Mutating an antibody Fv against a Brachybacterium DNA-binding protein

A loop aspartate, ringed by antibody hydroxyl groups, was the most distinctive residue of this site on a Brachybacterium DNA-binding protein. The starting Fv also covered a largely hydrophobic stretch of the target's last helix and tail.

Target: METLPRTPSPSTDTTPQTLTPARLSERWDIPVATLAGWRYRGKGPAFLRLNGAVRYRVADVEDYEAAQLHGGIA

Starting Fv: VH: QVQLQESGPGLVKPSQTLSLTCTVSGGSLSKIFTHWSWIRQPPGKGLEWIGVITFTGTTYYSPSLKSRVSISWDTSKNQFSLKLSSVTPADTAVYYCARTLLIGGELGMDYWGQGTMVTVSS VL: QSALTQPPSVSGTPGQSVTISCAGANNDVGYYNYVSWYQQLPGTAPKLMIYKDRRASSGIPDRFSGSKSGNTASLTISGLQAEDEADYYCASTKDSKRMVFGTGTKLTVL

Predicted structure:
Amino acid sequence: METLPRTPSPSTDTTPQTLTPARLSERWDIPVATLAGWRYRGKGPAFLRLNGAVRYRVADVEDYEAAQLHGGIA
Amino acid sequence: QVQLQESGPGLVKPSQTLSLTCTVSGGSLSKIFTHWSWIRQPPGKGLEWIGVITFTGTTYYSPSLKSRVSISWDTSKNQFSLKLSSVTPADTAVYYCARTLLIGGELGMDYWGQGTMVTVSS
Amino acid sequence: QSALTQPPSVSGTPGQSVTISCAGANNDVGYYNYVSWYQQLPGTAPKLMIYKDRRASSGIPDRFSGSKSGNTASLTISGLQAEDEADYYCASTKDSKRMVFGTGTKLTVL
Repeated sequence: METLPRTPSPSTDTTPQTLTPARLSERWDIPVATLAGWRYRGKGPAFLRLNGAVRYRVADVEDYEAAQLHGGIA
Repeated sequence: QVQLQESGPGLVKPSQTLSLTCTVSGGSLSKIFTHWSWIRQPPGKGLEWIGVITFTGTTYYSPSLKSRVSISWDTSKNQFSLKLSSVTPADTAVYYCARTLLIGGELGMDYWGQGTMVTVSS
Repeated sequence: QSALTQPPSVSGTPGQSVTISCAGANNDVGYYNYVSWYQQLPGTAPKLMIYKDRRASSGIPDRFSGSKSGNTASLTISGLQAEDEADYYCASTKDSKRMVFGTGTKLTVL
């Protein structure tokens, strides 16, 4: 689904990027069921429901990562 | 600030197991999105990534070393360790441990130990 | 995994700009796969300079910058200084867990 690289800036493209729970689970090494529990309890990154399917905006995932790491990579 | 320090024997005989420990201060091994890696550099040569233990305790290894490498941790001592079995002189290198952060789906090794030289020789 | 190819050496004079390339196979460098750049001064551990084409911290001089185009990443050092003489390595992330280093580039400041 997500597009191949182009000349635009490295963190954005012309189409907003999203991740499925399965893709986020692979990225974070955190089980899909755990991510679902976080959503139920209001934890973890912001998410969307699109026609009943859960999607995570990459920007919201990156904001969550940065907030958790405080003082790490700029 | 996080600091890492490698320790272990500087000389290992061929066919034995190389064993190193990285002691971490100023941060927890289990902090979310924070991984702990081993890297080596043979004298006069480039950097070679060996493997990682993630903040959940899961390990991933370089395909070329996977059959001989094991990484583990002891979170109560804030240490993680490398074992490399059946060593040969080709395993002679400076060994580094490093903190590895995951942000934006990419990894960056932002703190490194000073490195420890391990020589494999009779 | 595919090795990332860097030129063995690059040279420049003080004040010039130099660029070090890092070329990989499919998906080693691309839209969703960035490289990080490490500087290794003689006798020292590597230091993270560039992450996702940005300086790794505010302590990294502004003259260091990263970019990518196609399957090639570049580290550019503008206003070259004598202390920039070092070995430089790129590294890419695989599956958000594994890393592969480039072959390394020796930068000489003439």

All structures and effects described here were computed from predicted interfaces, not measured. Numbering is sequential along each chain; antibody residues carry VH or VL, and unprefixed residues are the target's.

Our calculations indicated that the first candidate, VH L101A/G108S, was roughly neutral toward complex formation. VH Leu101 in CDR-H3 had rested against Leu69, Gly72 and Ile73, contacts that alanine lost, while VH Ser108 only grazed Ile73, as glycine had. A shift in pose may have compensated. The starting design remained the baseline.

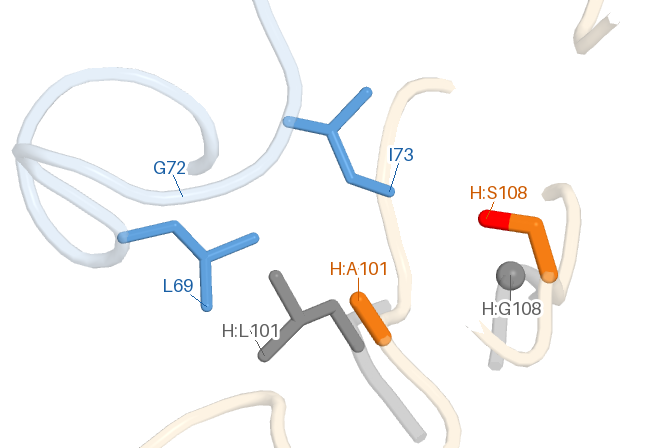
VH L101A/G108S near Leu69, Gly72 and Ile73, with old side chains gray, new ones orange and target residues blue. Here and below, any dashes link polar atoms that lie close in one sampled model; some don't hold up in repeat predictions, and the text doesn't count them.

VH T58I with VL K97H made for a worse predicted binder. VH Thr58 had hydrogen-bonded to Asp29, while VL Lys97 lay against that aspartate and bonded to the Glu26 backbone. No reliable pose emerged, but isoleucine lacks a hydroxyl and histidine lacks lysine's reach, so either could have been responsible.

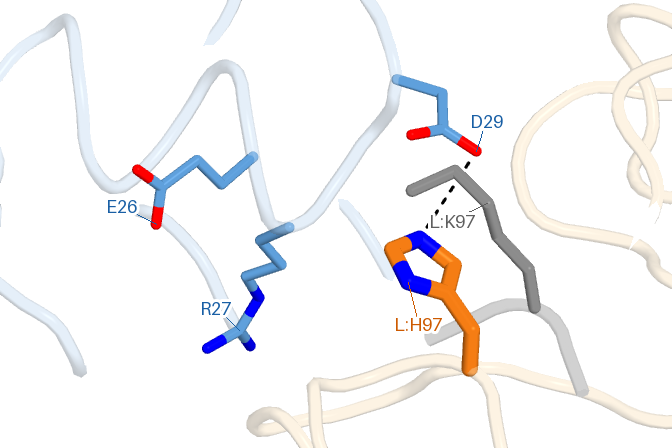
VL K97H near Glu26, Arg27 and Asp29.

VL Y31F/Y34P, in CDR-L1, was modelled as about affinity-neutral and was not kept. VL residue 31 traded a hydrogen bond to the Asp13 backbone for packing against Thr15 and Pro16, perhaps an even exchange. VL residue 34 made no consistent contact in either form.

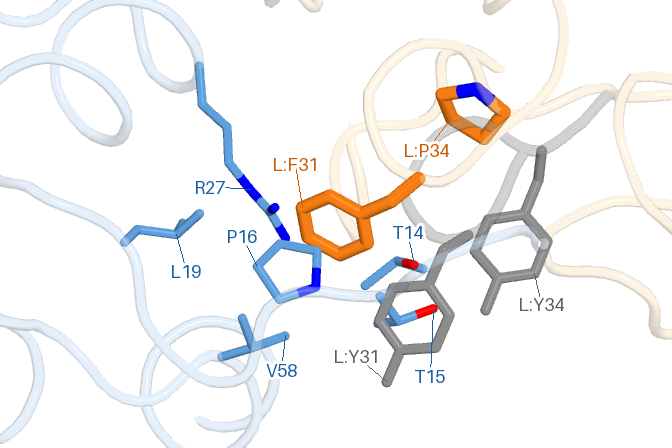
VL Y31F/Y34P near Thr14, Thr15 and Pro16, with the old binder superposed on the new pose.

Modelling suggested that, with VH L101S and VL Y51P, the binder lost much of its affinity. Both original residues had pressed against Ile73, and the candidate could not be placed confidently. Since alanine had been tolerated at VH 101, I suspect the framework proline, which removes an aromatic ring and can distort a strand.

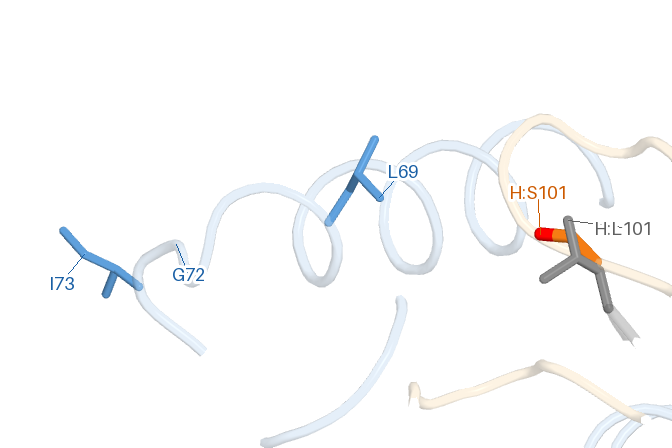
VH L101S near Leu69, Gly72 and Ile73.

With VH F33W and VL Y51Q, the Fv was expected to bind far worse. VH Phe33 in CDR-H1 had nestled among Trp28, Tyr64, Glu65, Gln68 and Leu69. Tryptophan may be too large there, and glutamine a poor cover for Ile73, but no dependable pose was available to check either idea.

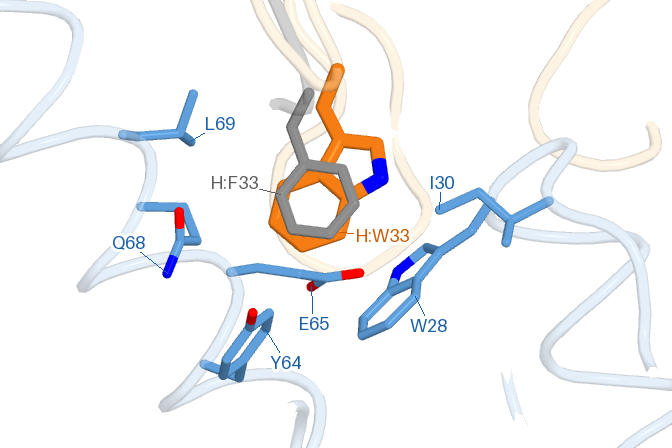
VH F33W among Trp28, Tyr64, Glu65, Gln68 and Leu69.

The calculations indicated that VH L102R with VL Y51G disfavored complex formation. VH Leu102 had brushed Arg27, Trp28, Glu65 and Leu69. The new pose was uncertain, but arginine could have been repelled by Arg27, and glycine removed the ring that had met Ile73.

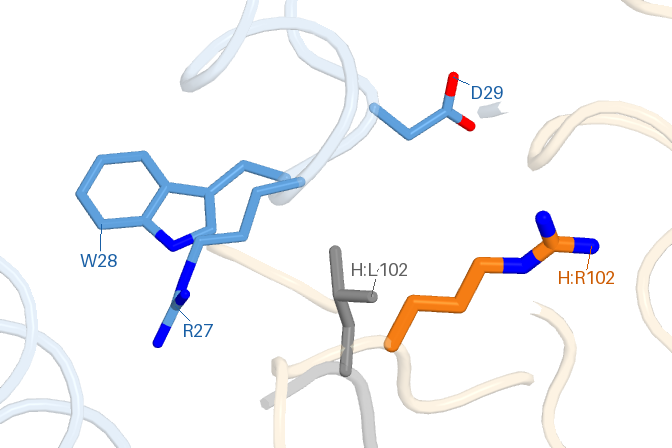
VH L102R near Arg27, Trp28 and Asp29.

VH F55Y/I103L made for a better predicted binder and became the baseline. In CDR-H2, VH Phe55 had leaned on Ile30; tyrosine, with its added hydroxyl, instead hydrogen-bonded to the Trp28 backbone. In CDR-H3, VH Leu103 kept isoleucine's contact with Leu69 and extended along the helix to Glu65 and Ala66. Either change could explain the gain.

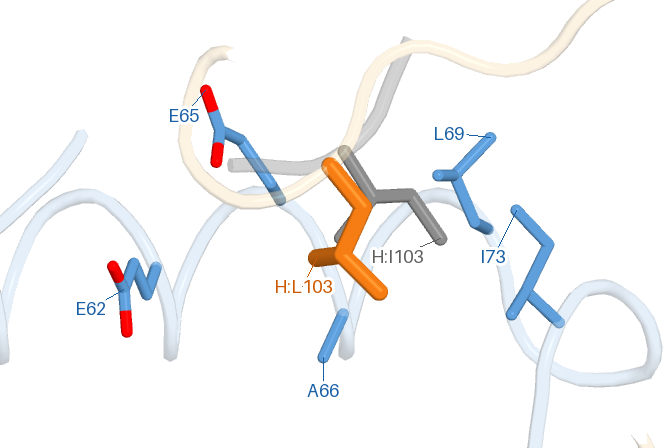
VH I103L near Glu65, Ala66 and Leu69.

VH I32G with VL Y51W was computed to be strongly affinity-reducing. Glycine removed the side chain that had lain against Gln68, while tryptophan may have crowded Ile73. The candidate's placement was too doubtful to separate these effects.

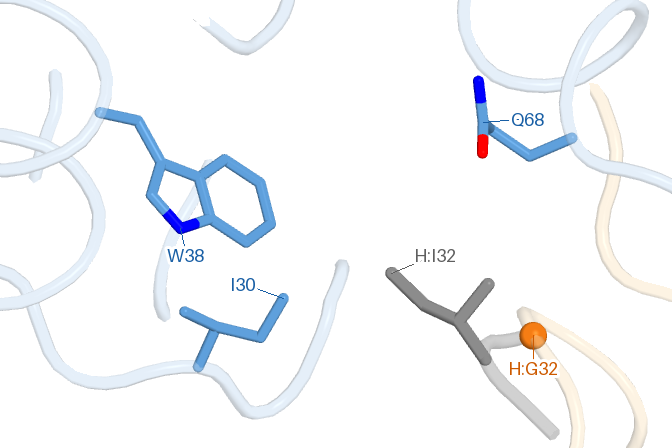
VH I32G with Ile30, Trp38 and Gln68.

Upon VH F33Y/Y55N, the binder's modelled affinity fell sharply, and no convincing pose remained. The first mutation may have forced a hydroxyl into the snug pocket around VH Phe33, and asparagine was probably too short to preserve the bond from VH Tyr55 to the Trp28 backbone.

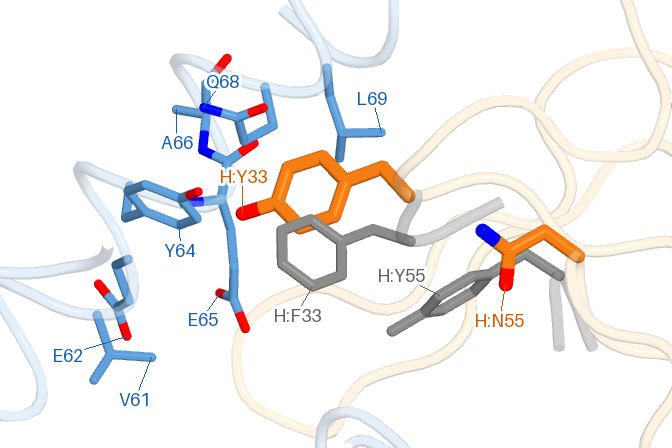
VH F33Y/Y55N superposed on the earlier pose, with Tyr64, Glu65, Gln68 and Leu69.

With VL Y32L/K97R, the Fv was predicted to bind worse. Leucine lost the glancing contacts of VL Tyr32 with Thr15, Gln17 and Val58, but arginine kept the Glu26 backbone bond, and VH Asp110 came against Ile73. These small changes did not readily explain the loss.

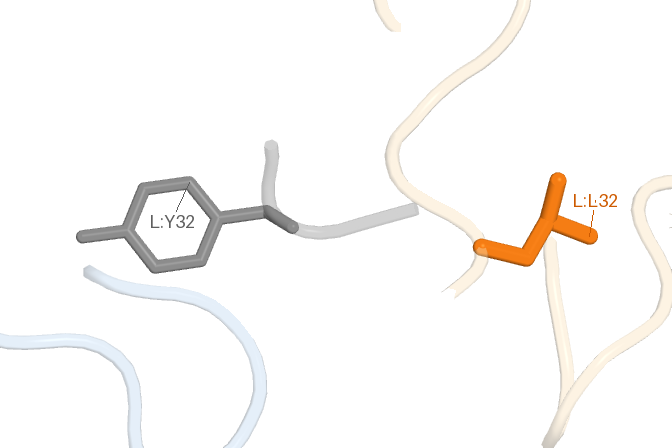
VL Y32L, with the old binder superposed on the new pose and no target residue close enough to draw.

Our calculations indicated that VH T59P with VL S57D favored complex formation, and both joined the baseline. Neither original residue had consistently touched the target, and afterwards only VL Asp57 did, skimming Ala74. Around the proline, however, VH Thr54 and VH Tyr60 settled against Asp29 and VH Tyr55 against Ile30, although VH Thr58 lost its Asp29 hydrogen bond. Proline may have helped indirectly by shaping CDR-H2.

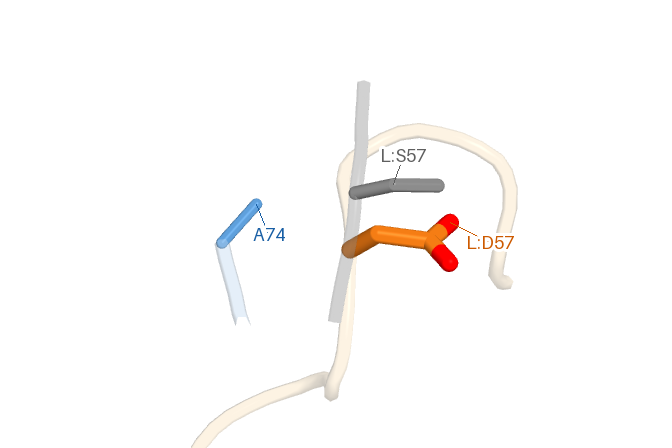
VL S57D near Ala74.

VH H35Y/T56S made for a far worse binder in the model. Serine preserved the hydrogen bond from VH Thr56 to Asp29, but VH Thr54 lost its packing there. VH Tyr35 just reached Arg27, whereas histidine had made no lasting contact; the larger ring may have disturbed neighboring loops.

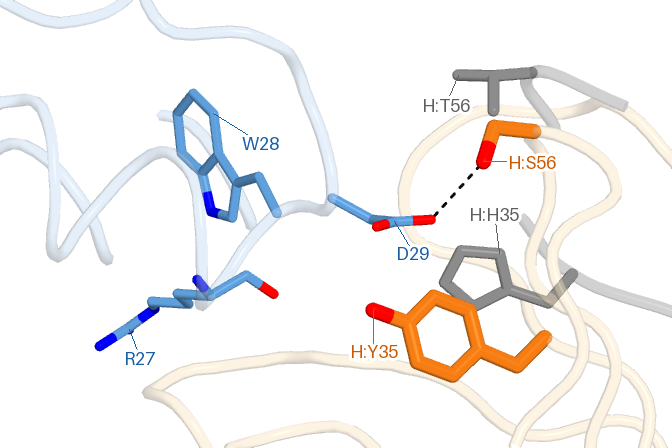
VH H35Y/T56S near Arg27, Trp28 and Asp29.

VH H35Y/Y55F was predicted to be a strongly affinity-reducing change. Phenylalanine retained the Ile30 contact but gave up the Trp28 backbone bond, while VH Tyr35 lightly touched Arg27, Trp28 and Asp29. Two large losses sharing VH H35Y cast suspicion on it, though it was never tested alone.

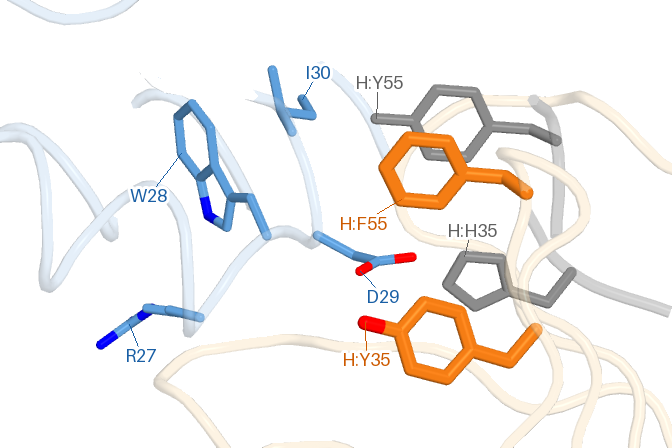
VH H35Y/Y55F near Arg27, Trp28, Asp29 and Ile30.

Modelling suggested that, upon VH Y55T and VL Y31V, the binder lost a great deal of affinity. In the baseline, VH Tyr55 had engaged Trp28 and Ile30, and VL Tyr31 had lain against Ser9 and Pro10. The new pose was unresolved, but threonine probably could not span the distance that VH Tyr55 had.

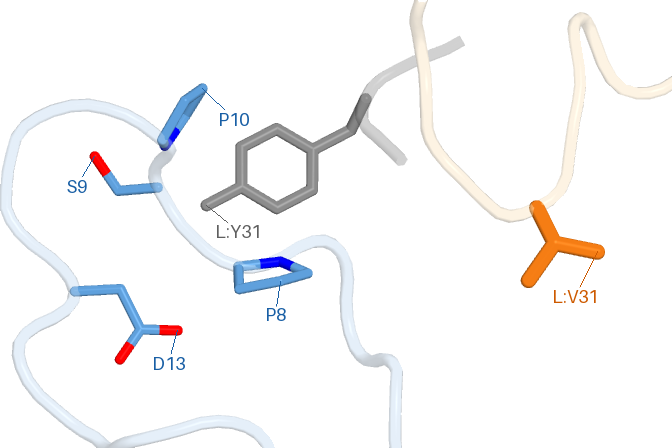
VL Y31V superposed on the earlier pose, near Pro8, Ser9, Pro10 and Asp13.

With VH G108L and VL Y31I, the Fv was expected to bind better, and both were kept. VH Leu108 set a hydrophobic side chain against Ile73, which glycine had scarcely reached, while VL Ile31 let go of Ser9 and Pro10. VH Thr58 regained its bond to Asp29 as VH Tyr60 lost its packing there. Fuller burial of Ile73 is a plausible explanation, although the mutations were not separated.

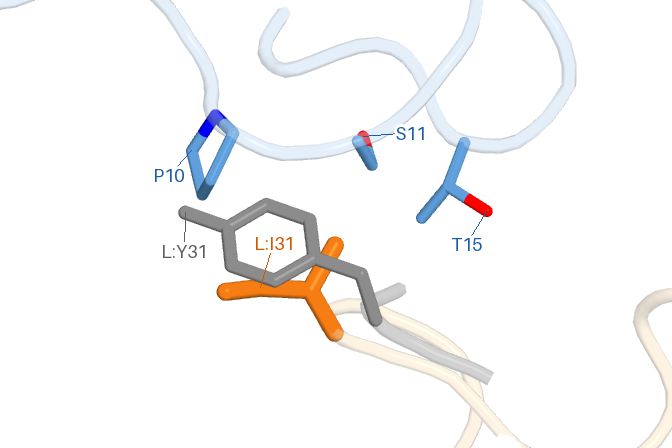
VL Y31I with Pro10, Ser11 and Thr15, the old binder superposed on the new pose.

That candidate, carrying VH F55Y/T59P/I103L/G108L and VL Y31I/S57D, was the best overall. It was predicted to bind far better than the start, with moderate confidence in its interface.

Final Fv: VH: QVQLQESGPGLVKPSQTLSLTCTVSGGSLSKIFTHWSWIRQPPGKGLEWIGVITYTGTPYYSPSLKSRVSISWDTSKNQFSLKLSSVTPADTAVYYCARTLLLGGELLMDYWGQGTMVTVSS VL: QSALTQPPSVSGTPGQSVTISCAGANNDVGIYNYVSWYQQLPGTAPKLMIYKDRRADSGIPDRFSGSKSGNTASLTISGLQAEDEADYYCASTKDSKRMVFGTGTKLTVL

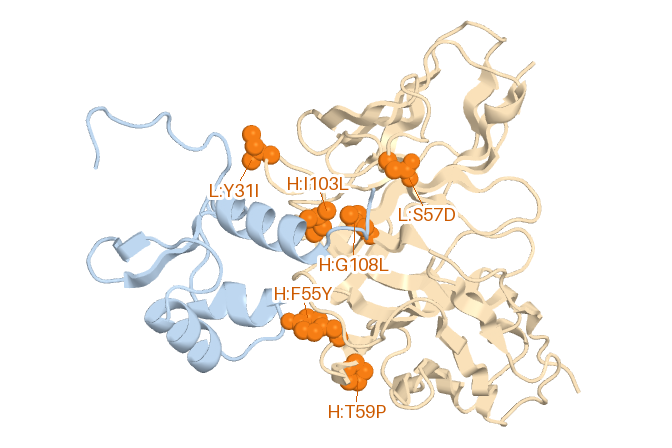
The final complex, with the target pale blue, the binder pale orange and side chains differing from the start as orange spheres.

Around Asp29, the predictions favored hydroxyl-bearing side chains: VH Thr54, VH Thr56, VH Thr58 and VH Tyr60 bonding to the aspartate, with VH Tyr55 reaching the Trp28 backbone. Along the helix and tail they favored hydrophobic ones: VH Phe33 in its pocket, VH Ile32 on Gln68, VH Leu103 on Leu69, and VH Leu108 and VL Tyr51 on Ile73. VL Lys52 supplied a salt bridge to Glu62, and VL Lys97 a bond to the Glu26 backbone. The contacts of VH Leu101 and VL Tyr31 appeared more dispensable. With the caveat that every mutation came paired, the predictions argued against replacing VL Tyr51, enlarging VH Phe33 or VH His35, shortening VH Tyr55, or removing a hydroxyl beside Asp29.